A minibinder for a DDE superfamily endonuclease

The target, a DDE superfamily endonuclease from Nitrosomonas sp. Nm132 (possibly one domain of it): MLWSLIPNPTTKGRLLLALDDYINPKTGKNIFGCAPFFDHAAKINQSKYPWSQNVVSIGLLKMVKGCWACLPLAFCFYHMKKTIVAQKVRIDGKIPLFQTKFEQAIEMLPEISAAFPGTPLLIVTDSWFGNDGLFKPMRKTVGQHCHMLSRLRVNTILFALPPEHQKHQLG

The starting binder, 65 residues long: MKYYRVIATRKDDESLVWLFNYWDDEDVSDDYVIDEFKNALSLLFGDEDVEDELAKMDIRVIRLR

Computed backbone of the complex, before any changes:
């Protein structure tokens, strides 16, 4: 891994990692990993389910000349369970096991953590990645110095419930 | 091992929320966890802006099991 060559990778002694999921709309039918994924940002005259790739990514956040820059470290293509069950995706000739987006994030973090030993991590996200479905399992993977900060736009009913939200919805 | 969640809600718009998930080996006070939340925010906003942003928010701490 060449991540150890990144100069000044920390911000005030922490490694700032942006964890995000996004869709990448495509027009070609033969492009790997495409399916009709829900687009939360679709406008009224756009498809809510464009033909697209869905990606879970982790990037390093650094302040560069007064602007936040994001250096990509890792990514993974997300495949819906129904796509895998229908045998519509193969990696090296094999049908992959289904993984939730939380499981994908948990699998990418150990390699990043190992490249910056002893450095506390702050995971930053603007999605539901901040719930207990990711946070508690992540502690076991990267150790005691990994915390999460999330910025959300939510409805009021979510704050009237117990803190645990059970389901990650395909997005 | 103790898990905490800070929920910081904008006073002018309850849909705007910061969540901070924190854990510690020891039982720590809510004020300690809020201070850790402030430290995390200062990485994004800078020290001079954090207190102004916090004044716009109602802050609570939930102790998770």
């Amino acid at each position: 891994m060449l991540w150890s060559l990144i100069p000044n990778p920390t911000t005030k002694g922490r490694l700032l990692l942006a964890l995000d999921d996004y869709i990448n709309p495509k027009t070609g039918k033969n492009i790997f990993g495409c399916a009709p994924f829900f687009d939360h940002a679709a406008k009224i005259n756009q498809s809510k389910y464009p033909w697209s790739q869905n990606v879970v990514s982790i990037g390093l956040l650094k302040m560069v000349k007064g602007c936040w820059a994001c250096l990509p470290l890792a990514f993974c293509f997300y495949h819906m369970k129904k796509t895998i069950v229908a045998q519509k995706v193969r990696i090296d000739g094999k049908i992959p096991l289904f993984q939730t987006k939380f499981e994908q994030a948990i699998e990418m973090l150990p390699e990043i953590s190992a490249a910056f030993p002893g450095t506390p991590l702050l995971i930053v996200t603007d999605s539901w990645f901040g719930n207990d479905g990711l946070f508690k399992p992540m502690r076991k993977t990267v150790g005691q110095h990994c915390h999460m900060l999330s910025r959300l736009r939510v409805n009021t009913i979510l704050f009237a419930l117990p803190p645990e939200h059970q389901k990650h919805q395909l997005g | 091992m103790k898990y905490y969640r800070v929920i910081a809600t904008r006073k002018d718009d309850e849909s705007l929320v910061w969540l901070f998930n924190y854990w510690d080996d020891e039982d720590v006070s809510d004020d300690y966890v809020i201070d850790e939340f402030k430290n995390a925010l200062s990485l994004l906003f800078g020290d001079e802006d954090v207190e102004d942003e916090l004044a716009k928010m109602d802050i609570r701490v939930i102790r998770l099991r």

The site centers on the target's strand from C146 to R153, which pairs with the binder's second strand. On one side lie the target's D132, F135, K136 and R139. On the other, the binder's helix meets the target's L122, L149 and a loop carrying K12 and R14.

All structures and binding effects here are computed, not measured. Each mutant is made from the incumbent, the best design so far, and compared with it.

1. What follows from S to W at position 15, W to Y at 18, E to Y at 36 and D to Y at 47? Result: The mutant is predicted to bind far more weakly and is dropped. On the binder's second strand, W18 covers the target's L149, S150 and R151, whereas the smaller tyrosine reaches only R151. Loop position 15 loses its hydrogen bond to target R153, and positions 36 and 47 lose salt bridges to target R14 and K12. Any of these losses could contribute.

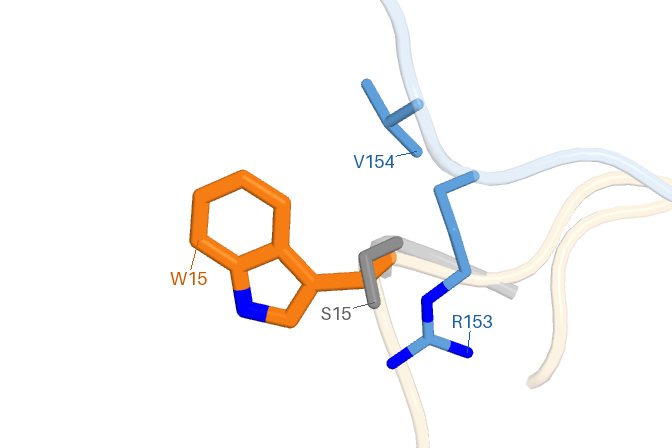
S to W at position 15 beside target R153 and V154, with the old side chain gray, the new one orange and target residues blue. Dashes in these pictures mark polar contacts in a single prediction; some don't hold up in repeat predictions, and the text doesn't count them.

2. How do N to E at position 21 and Y to G at 22 fare? Result: Predicted binding is tighter, and this mutant becomes the incumbent. Both positions lie on the second strand. E21 gives up asparagine's hydrogen bond to the target's G130 backbone but still meets F135 and pairs with M148. Removing the ring at 22 may make room for binder Y4, which now hydrogen bonds to target H147. Neither substitution can be credited alone.

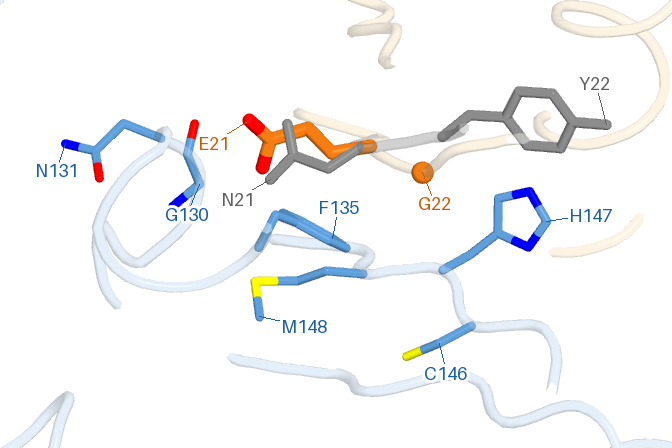
N to E at position 21 and Y to G at 22, near target G130, F135, H147 and M148.

3. What about M to Y at position 1, V to F at 17, E to S at 21 and L to Q at 43? Result: The model makes this mutant less likely to bind, so the incumbent stays. Positions 1 and 21 keep their contacts, and F17 adds side-chain contact with target L152. On the helix, Q43 trades leucine's nonpolar surface for hydrogen bonds to target R14 and the T11 backbone. These may not repay the cost of shielding an amide from water, but the contacts show no clear cause.

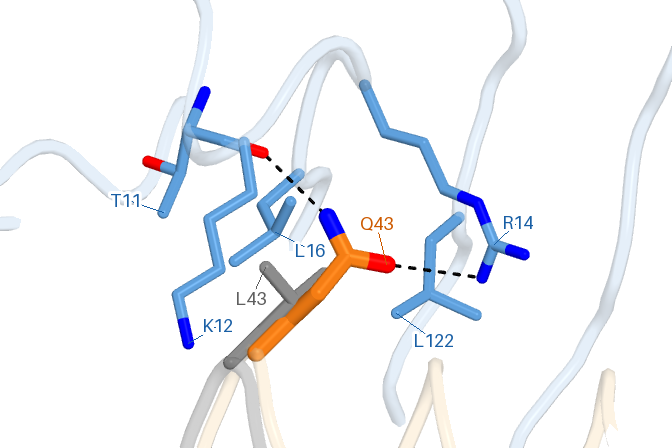
L to Q at position 43, with target T11, K12, R14, L16 and L122.

4. What comes of E to S at position 36 and R to L at 60? Result: Predicted binding is essentially unchanged, and the incumbent stands. Helix residue E36 forms a salt bridge with target R14, while the short serine only grazes H147. Position 60, on the third strand, has no lasting target contact either way. The bridge appears dispensable.

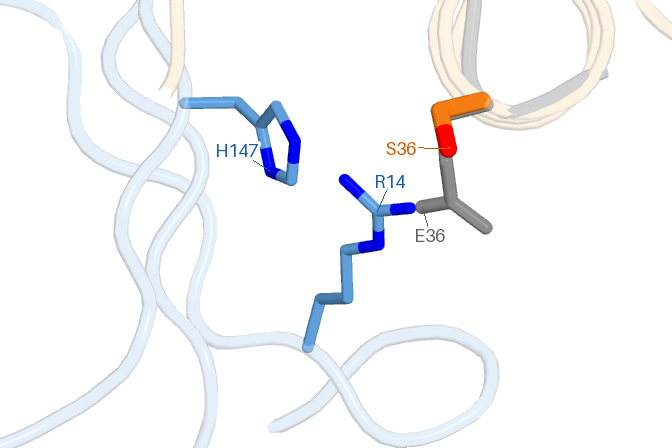
E to S at position 36, with target R14 and H147.

5. What is the effect of R to Y at position 10, S to D at 15, V to Y at 17 and W to S at 23? Result: This mutant is predicted to bind more tightly and takes over as incumbent. Y17 keeps its backbone pairing with target L152 and lies against both L152 and V154, covering more nonpolar surface than valine. S23, on the same strand, replaces tryptophan's broad contact with a hydrogen bond to target R139. D15 loses serine's hydrogen bond to target R153, and position 10 stays clear of the interface. The gain belongs to the set.

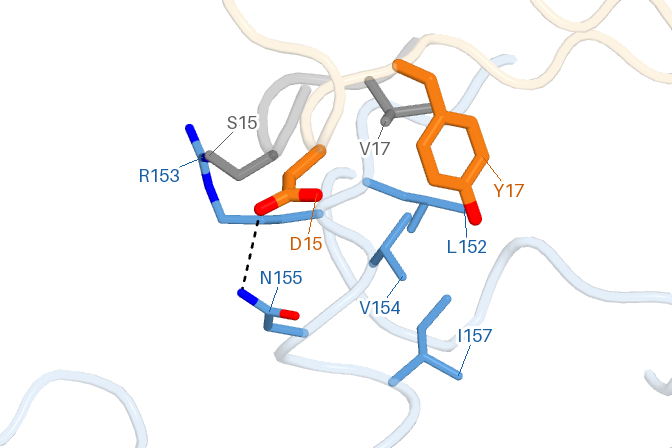
V to Y at position 17 and S to D at 15, near target L152, R153 and V154.

6. Do D to N at position 15 and D to I at 47 matter? Result: The model sees about the same binding, and neither is kept. N15 retains the backbone hydrogen bond to target V154 and rests against that residue. I47 forfeits the salt bridge to target K12 and only brushes it. Neither loop charge seems essential.

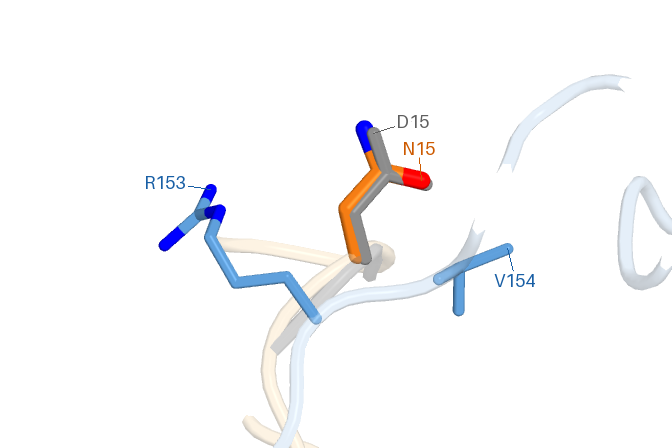
D to N at position 15 near target R153 and V154, with the old binder laid onto the new pose.

7. What happens with Y to P at position 17, E to N at 21, G to Y at 22 and S to W at 23? Result: Binding is predicted to be much weaker, and the mutant is discarded. Positions 21 to 23 regain their starting residues and contacts with target G130, H147 and F135, while binder Y4 loses its hydrogen bond to H147. P17 keeps a backbone bond to target L152 but loses side-chain contact with it. Proline's constrained backbone, which lacks an amide hydrogen, may suit this paired strand poorly.

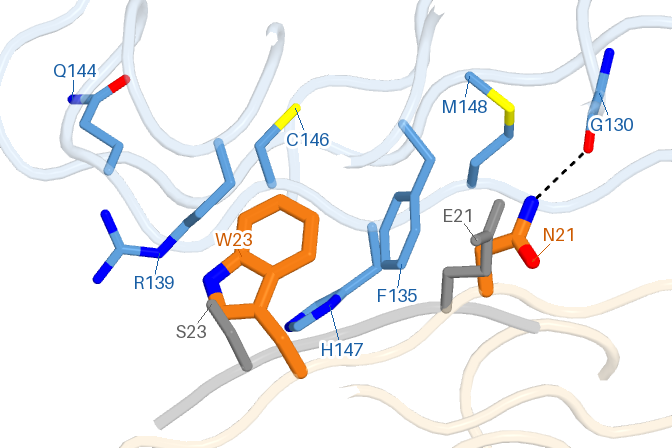
S to W at position 23 and E to N at 21, with target G130, F135, R139 and H147.

8. How does the design respond to A to S at position 40 and D to N at 47? Result: The prediction hardly moves, so the incumbent remains. S40, on the helix, keeps alanine's contact with target L122 and adds a hydrogen bond to R14. N47 turns the salt bridge with target K12 into a hydrogen bond. Neutral polar groups seem acceptable beside this basic loop.

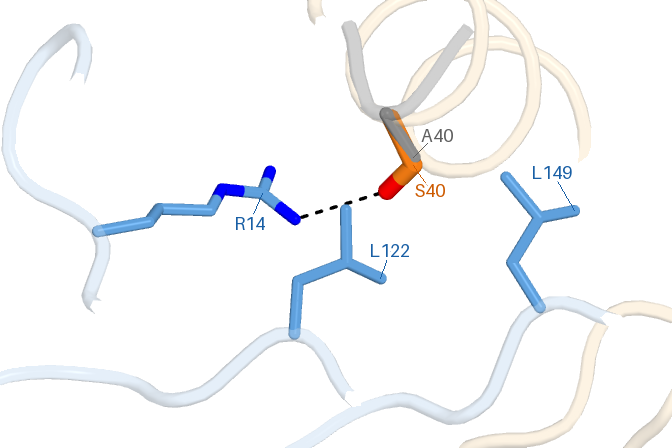
A to S at position 40, with target R14, L122 and L149.

9. What do L to M at position 16 and A to D at 40 bring? Result: Predicted binding stays level, and both are set aside. On the second strand, M16 keeps leucine's contact with target R153 but not R151. D40 gains a salt bridge to target R14 and a hydrogen bond to H147, while binder Y4 loses its own bond to H147. That exchange may cancel any benefit.

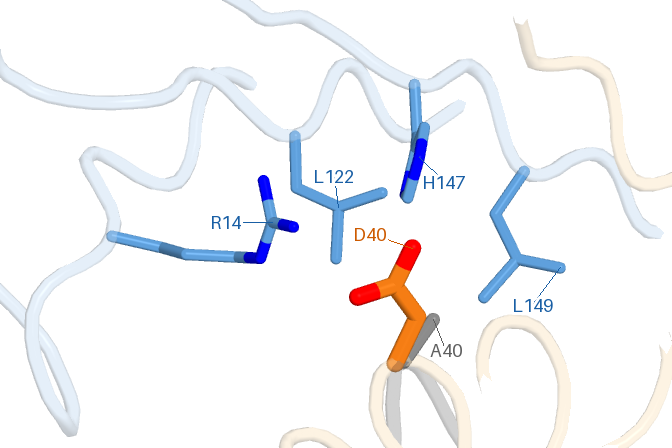
A to D at position 40, with target R14, L122, H147 and L149.

10. What follows from R to Q at position 5, Y to W at 17, F to L at 20 and G to P at 22? Result: By the model, the mutant is far less likely to bind, and it is dropped. No reliable placement emerges, so new contacts cannot be read. In the incumbent, first-strand R5 forms a salt bridge with target D132, and F20 lies against target H147 and L149. Removing that charge, shrinking F20, enlarging Y17 or putting proline in the pairing strand could each do harm.

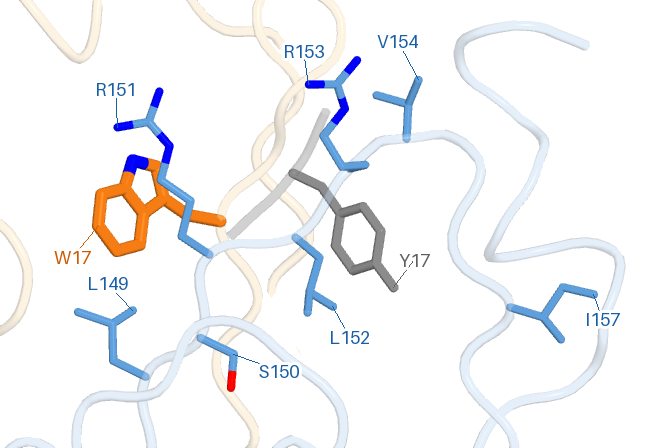
Y to W at position 17, with target L152, V154 and I157.

11. How do L to M at position 16 and L to I at 44 compare? Result: They leave modelled binding much as it was and are not adopted. M16 lies along target R151 and R153, as leucine does; either can presumably rest on the arginines' nonpolar stems. Helix position 44 only skims target W68, V124 and L149 before and after.

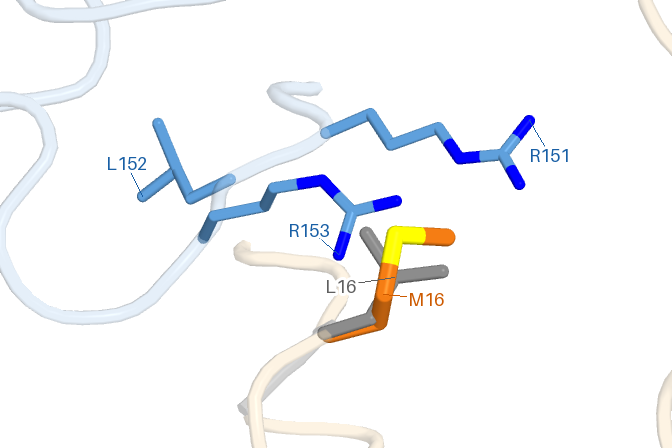
L to M at position 16, with target R151, L152 and R153.

12. What about A to D at position 40 with L to I at 44? Result: No real change in binding is predicted, and the incumbent holds. D40 again bonds to target R14 and H147 as binder Y4 lets go of H147. I44 stays at the margin, and binder F20 loses contact with target L149. The added polar bonds bring no evident net gain.

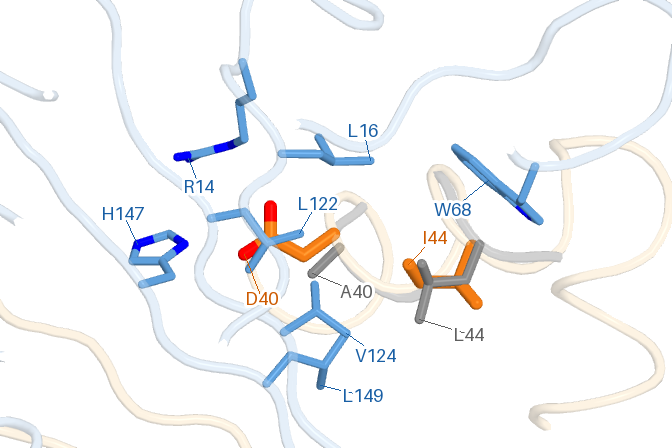
A to D at position 40 and L to I at 44, near target R14, W68, V124 and H147.

13. What comes of L to M at position 16 with E to T at 36? Result: The mutant is about as likely to bind, by the model, and is not kept. M16 preserves the contacts with target R151 and R153. T36 gives up the salt bridge to target R14 and leans on H147 instead, again suggesting that this position needs no charge.

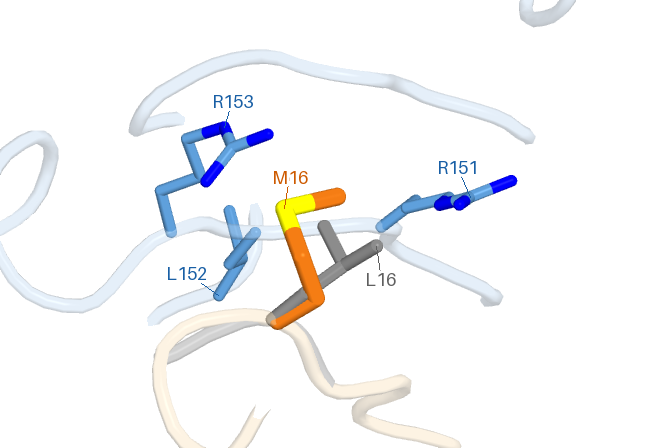
L to M at position 16, alongside target R151 and R153.

14. Do E to A at position 36 and A to L at 40 make a difference? Result: Computed binding is comparable, so nothing carries forward. A36 no longer holds target R14, while the longer L40 reaches beyond target L122 to R14 and H147. There appears to be room for a larger nonpolar side chain here, though the pair gains nothing overall.

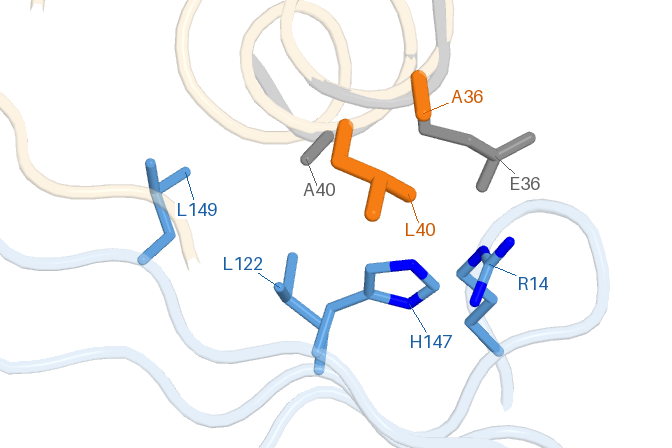
A to L at position 40 and E to A at 36, with target R14, L122 and H147.

15. What is the effect of Y to E at position 17, E to N at 21, G to Y at 22 and D to G at 47? Result: Far weaker binding is predicted, and the incumbent stays. The model cannot place this binder with confidence. E17 would bring a charge to where tyrosine covers the nonpolar target L152 and V154, and G47 cannot bridge to target K12. As in mutant 7, restoring N21 and Y22 accompanies a large drop, but both mutants also alter position 17.

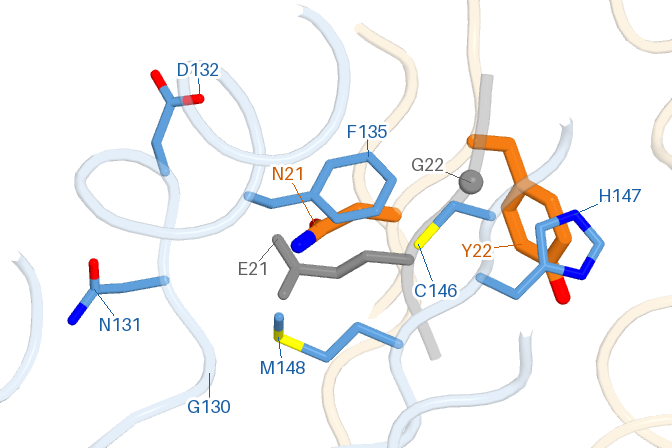
E to N at position 21 and G to Y at 22, near target G130, D132, F135 and H147.

16. How do E to F at position 36 and A to D at 40 fare? Result: Predicted binding is on a par with the incumbent's, and neither is retained. F36 rests against target H147, and D40 takes over the salt bridge to R14. Once more, D40's hydrogen bond to H147 appears as binder Y4's disappears, so the helix seems merely to redistribute contacts.

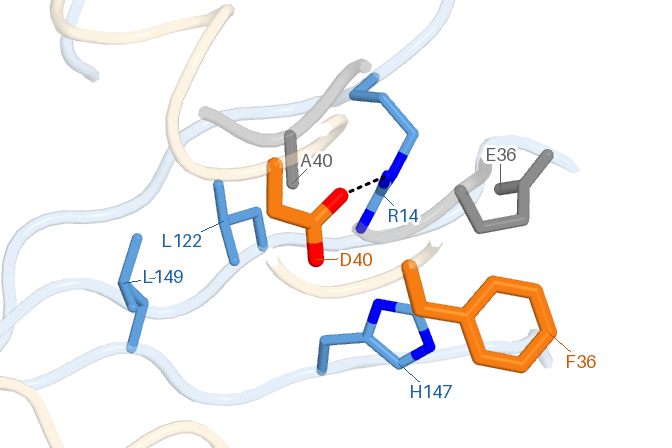
A to D at position 40 and E to F at 36, with target R14, L122 and H147.

17. What happens with D to W at position 15, L to Y at 19, E to I at 21 and A to D at 40? Result: The model finds binding little changed, and the incumbent remains. The binder does shift, however. Its E14 and L16 now make the backbone bonds to target V154 and L152, and W15 lies along target R151 to R153. Y19 and I21 lose their backbone pairing with target S150 and M148 and meet H147 instead, as does D40. The strand appears to find a different, comparable register.

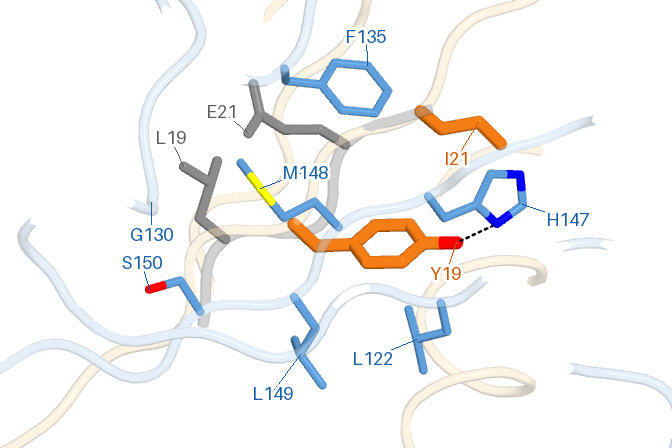
L to Y at position 19 and E to I at 21, with target F135, H147, M148 and S150.

18. What do Y to A at position 17 and R to E at 65 do? Result: Predicted binding holds steady, and they are not adopted. A17 keeps the backbone pairing with target L152, and both it and binder I7 touch target I157. Binder D15 replaces D13 in the salt bridge to target R153, and the terminal residue loses its backbone bond to target K136. Tyrosine's ring therefore seems dispensable when the strand stays paired.

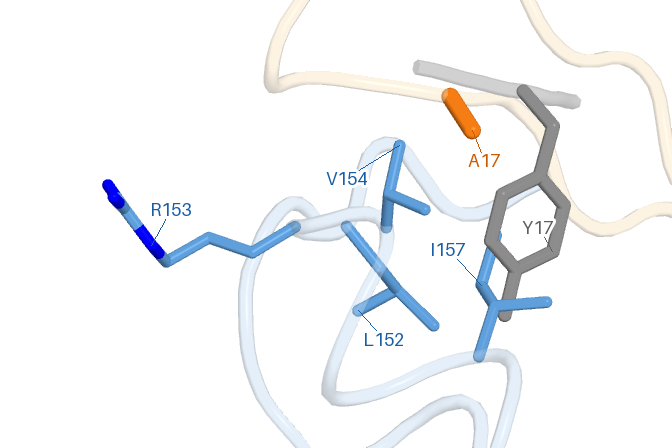
Y to A at position 17, with target L152, R153, V154 and I157.

The best design overall is mutant 5, which is predicted to bind more tightly than the start, with a confidently modelled interface. It carries R to Y at position 10, S to D at 15, V to Y at 17, N to E at 21, Y to G at 22 and W to S at 23.

Its sequence: MKYYRVIATYKDDEDLYWLFEGSDDEDVSDDYVIDEFKNALSLLFGDEDVEDELAKMDIRVIRLR

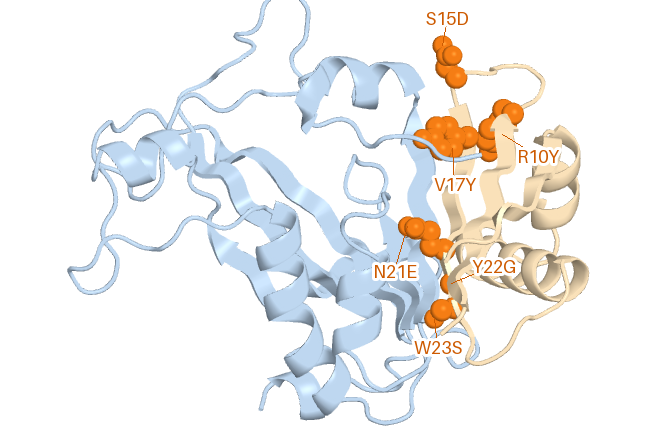
The whole final complex, with the target pale blue, the binder pale orange and side chains that differ from the start as orange spheres.

The predictions favor a binder strand whose backbone pairs with target M148, S150, L152 and V154, here through positions 21, 19, 17 and 15. Large nonpolar side chains support it: W18 and F20 over target L149 and its neighbors, L19 against L152, and leucine or methionine at 16 along R153. Binder Y3 against target F135, R5 bridging to D132 and Y4 bonded to H147 complete that side. Small residues at 22 and 23 accompany the gains, although neither is tested alone. E21 sits near the like charge of target D132, so its acidity is not an established advantage.

On the helix, the favored design keeps nonpolar F37 and L41 against target L149, and L43 beside the basic loop. Positions 36, 40 and 47 accept varied chemistry, and added polar bonds there bring no predicted gain. The substitutions to avoid, each implicated only as part of a group, are proline in the pairing strand, an acid at 17, bulk at 22, smaller residues at 18 or 20, and loss of the positive charge at 5.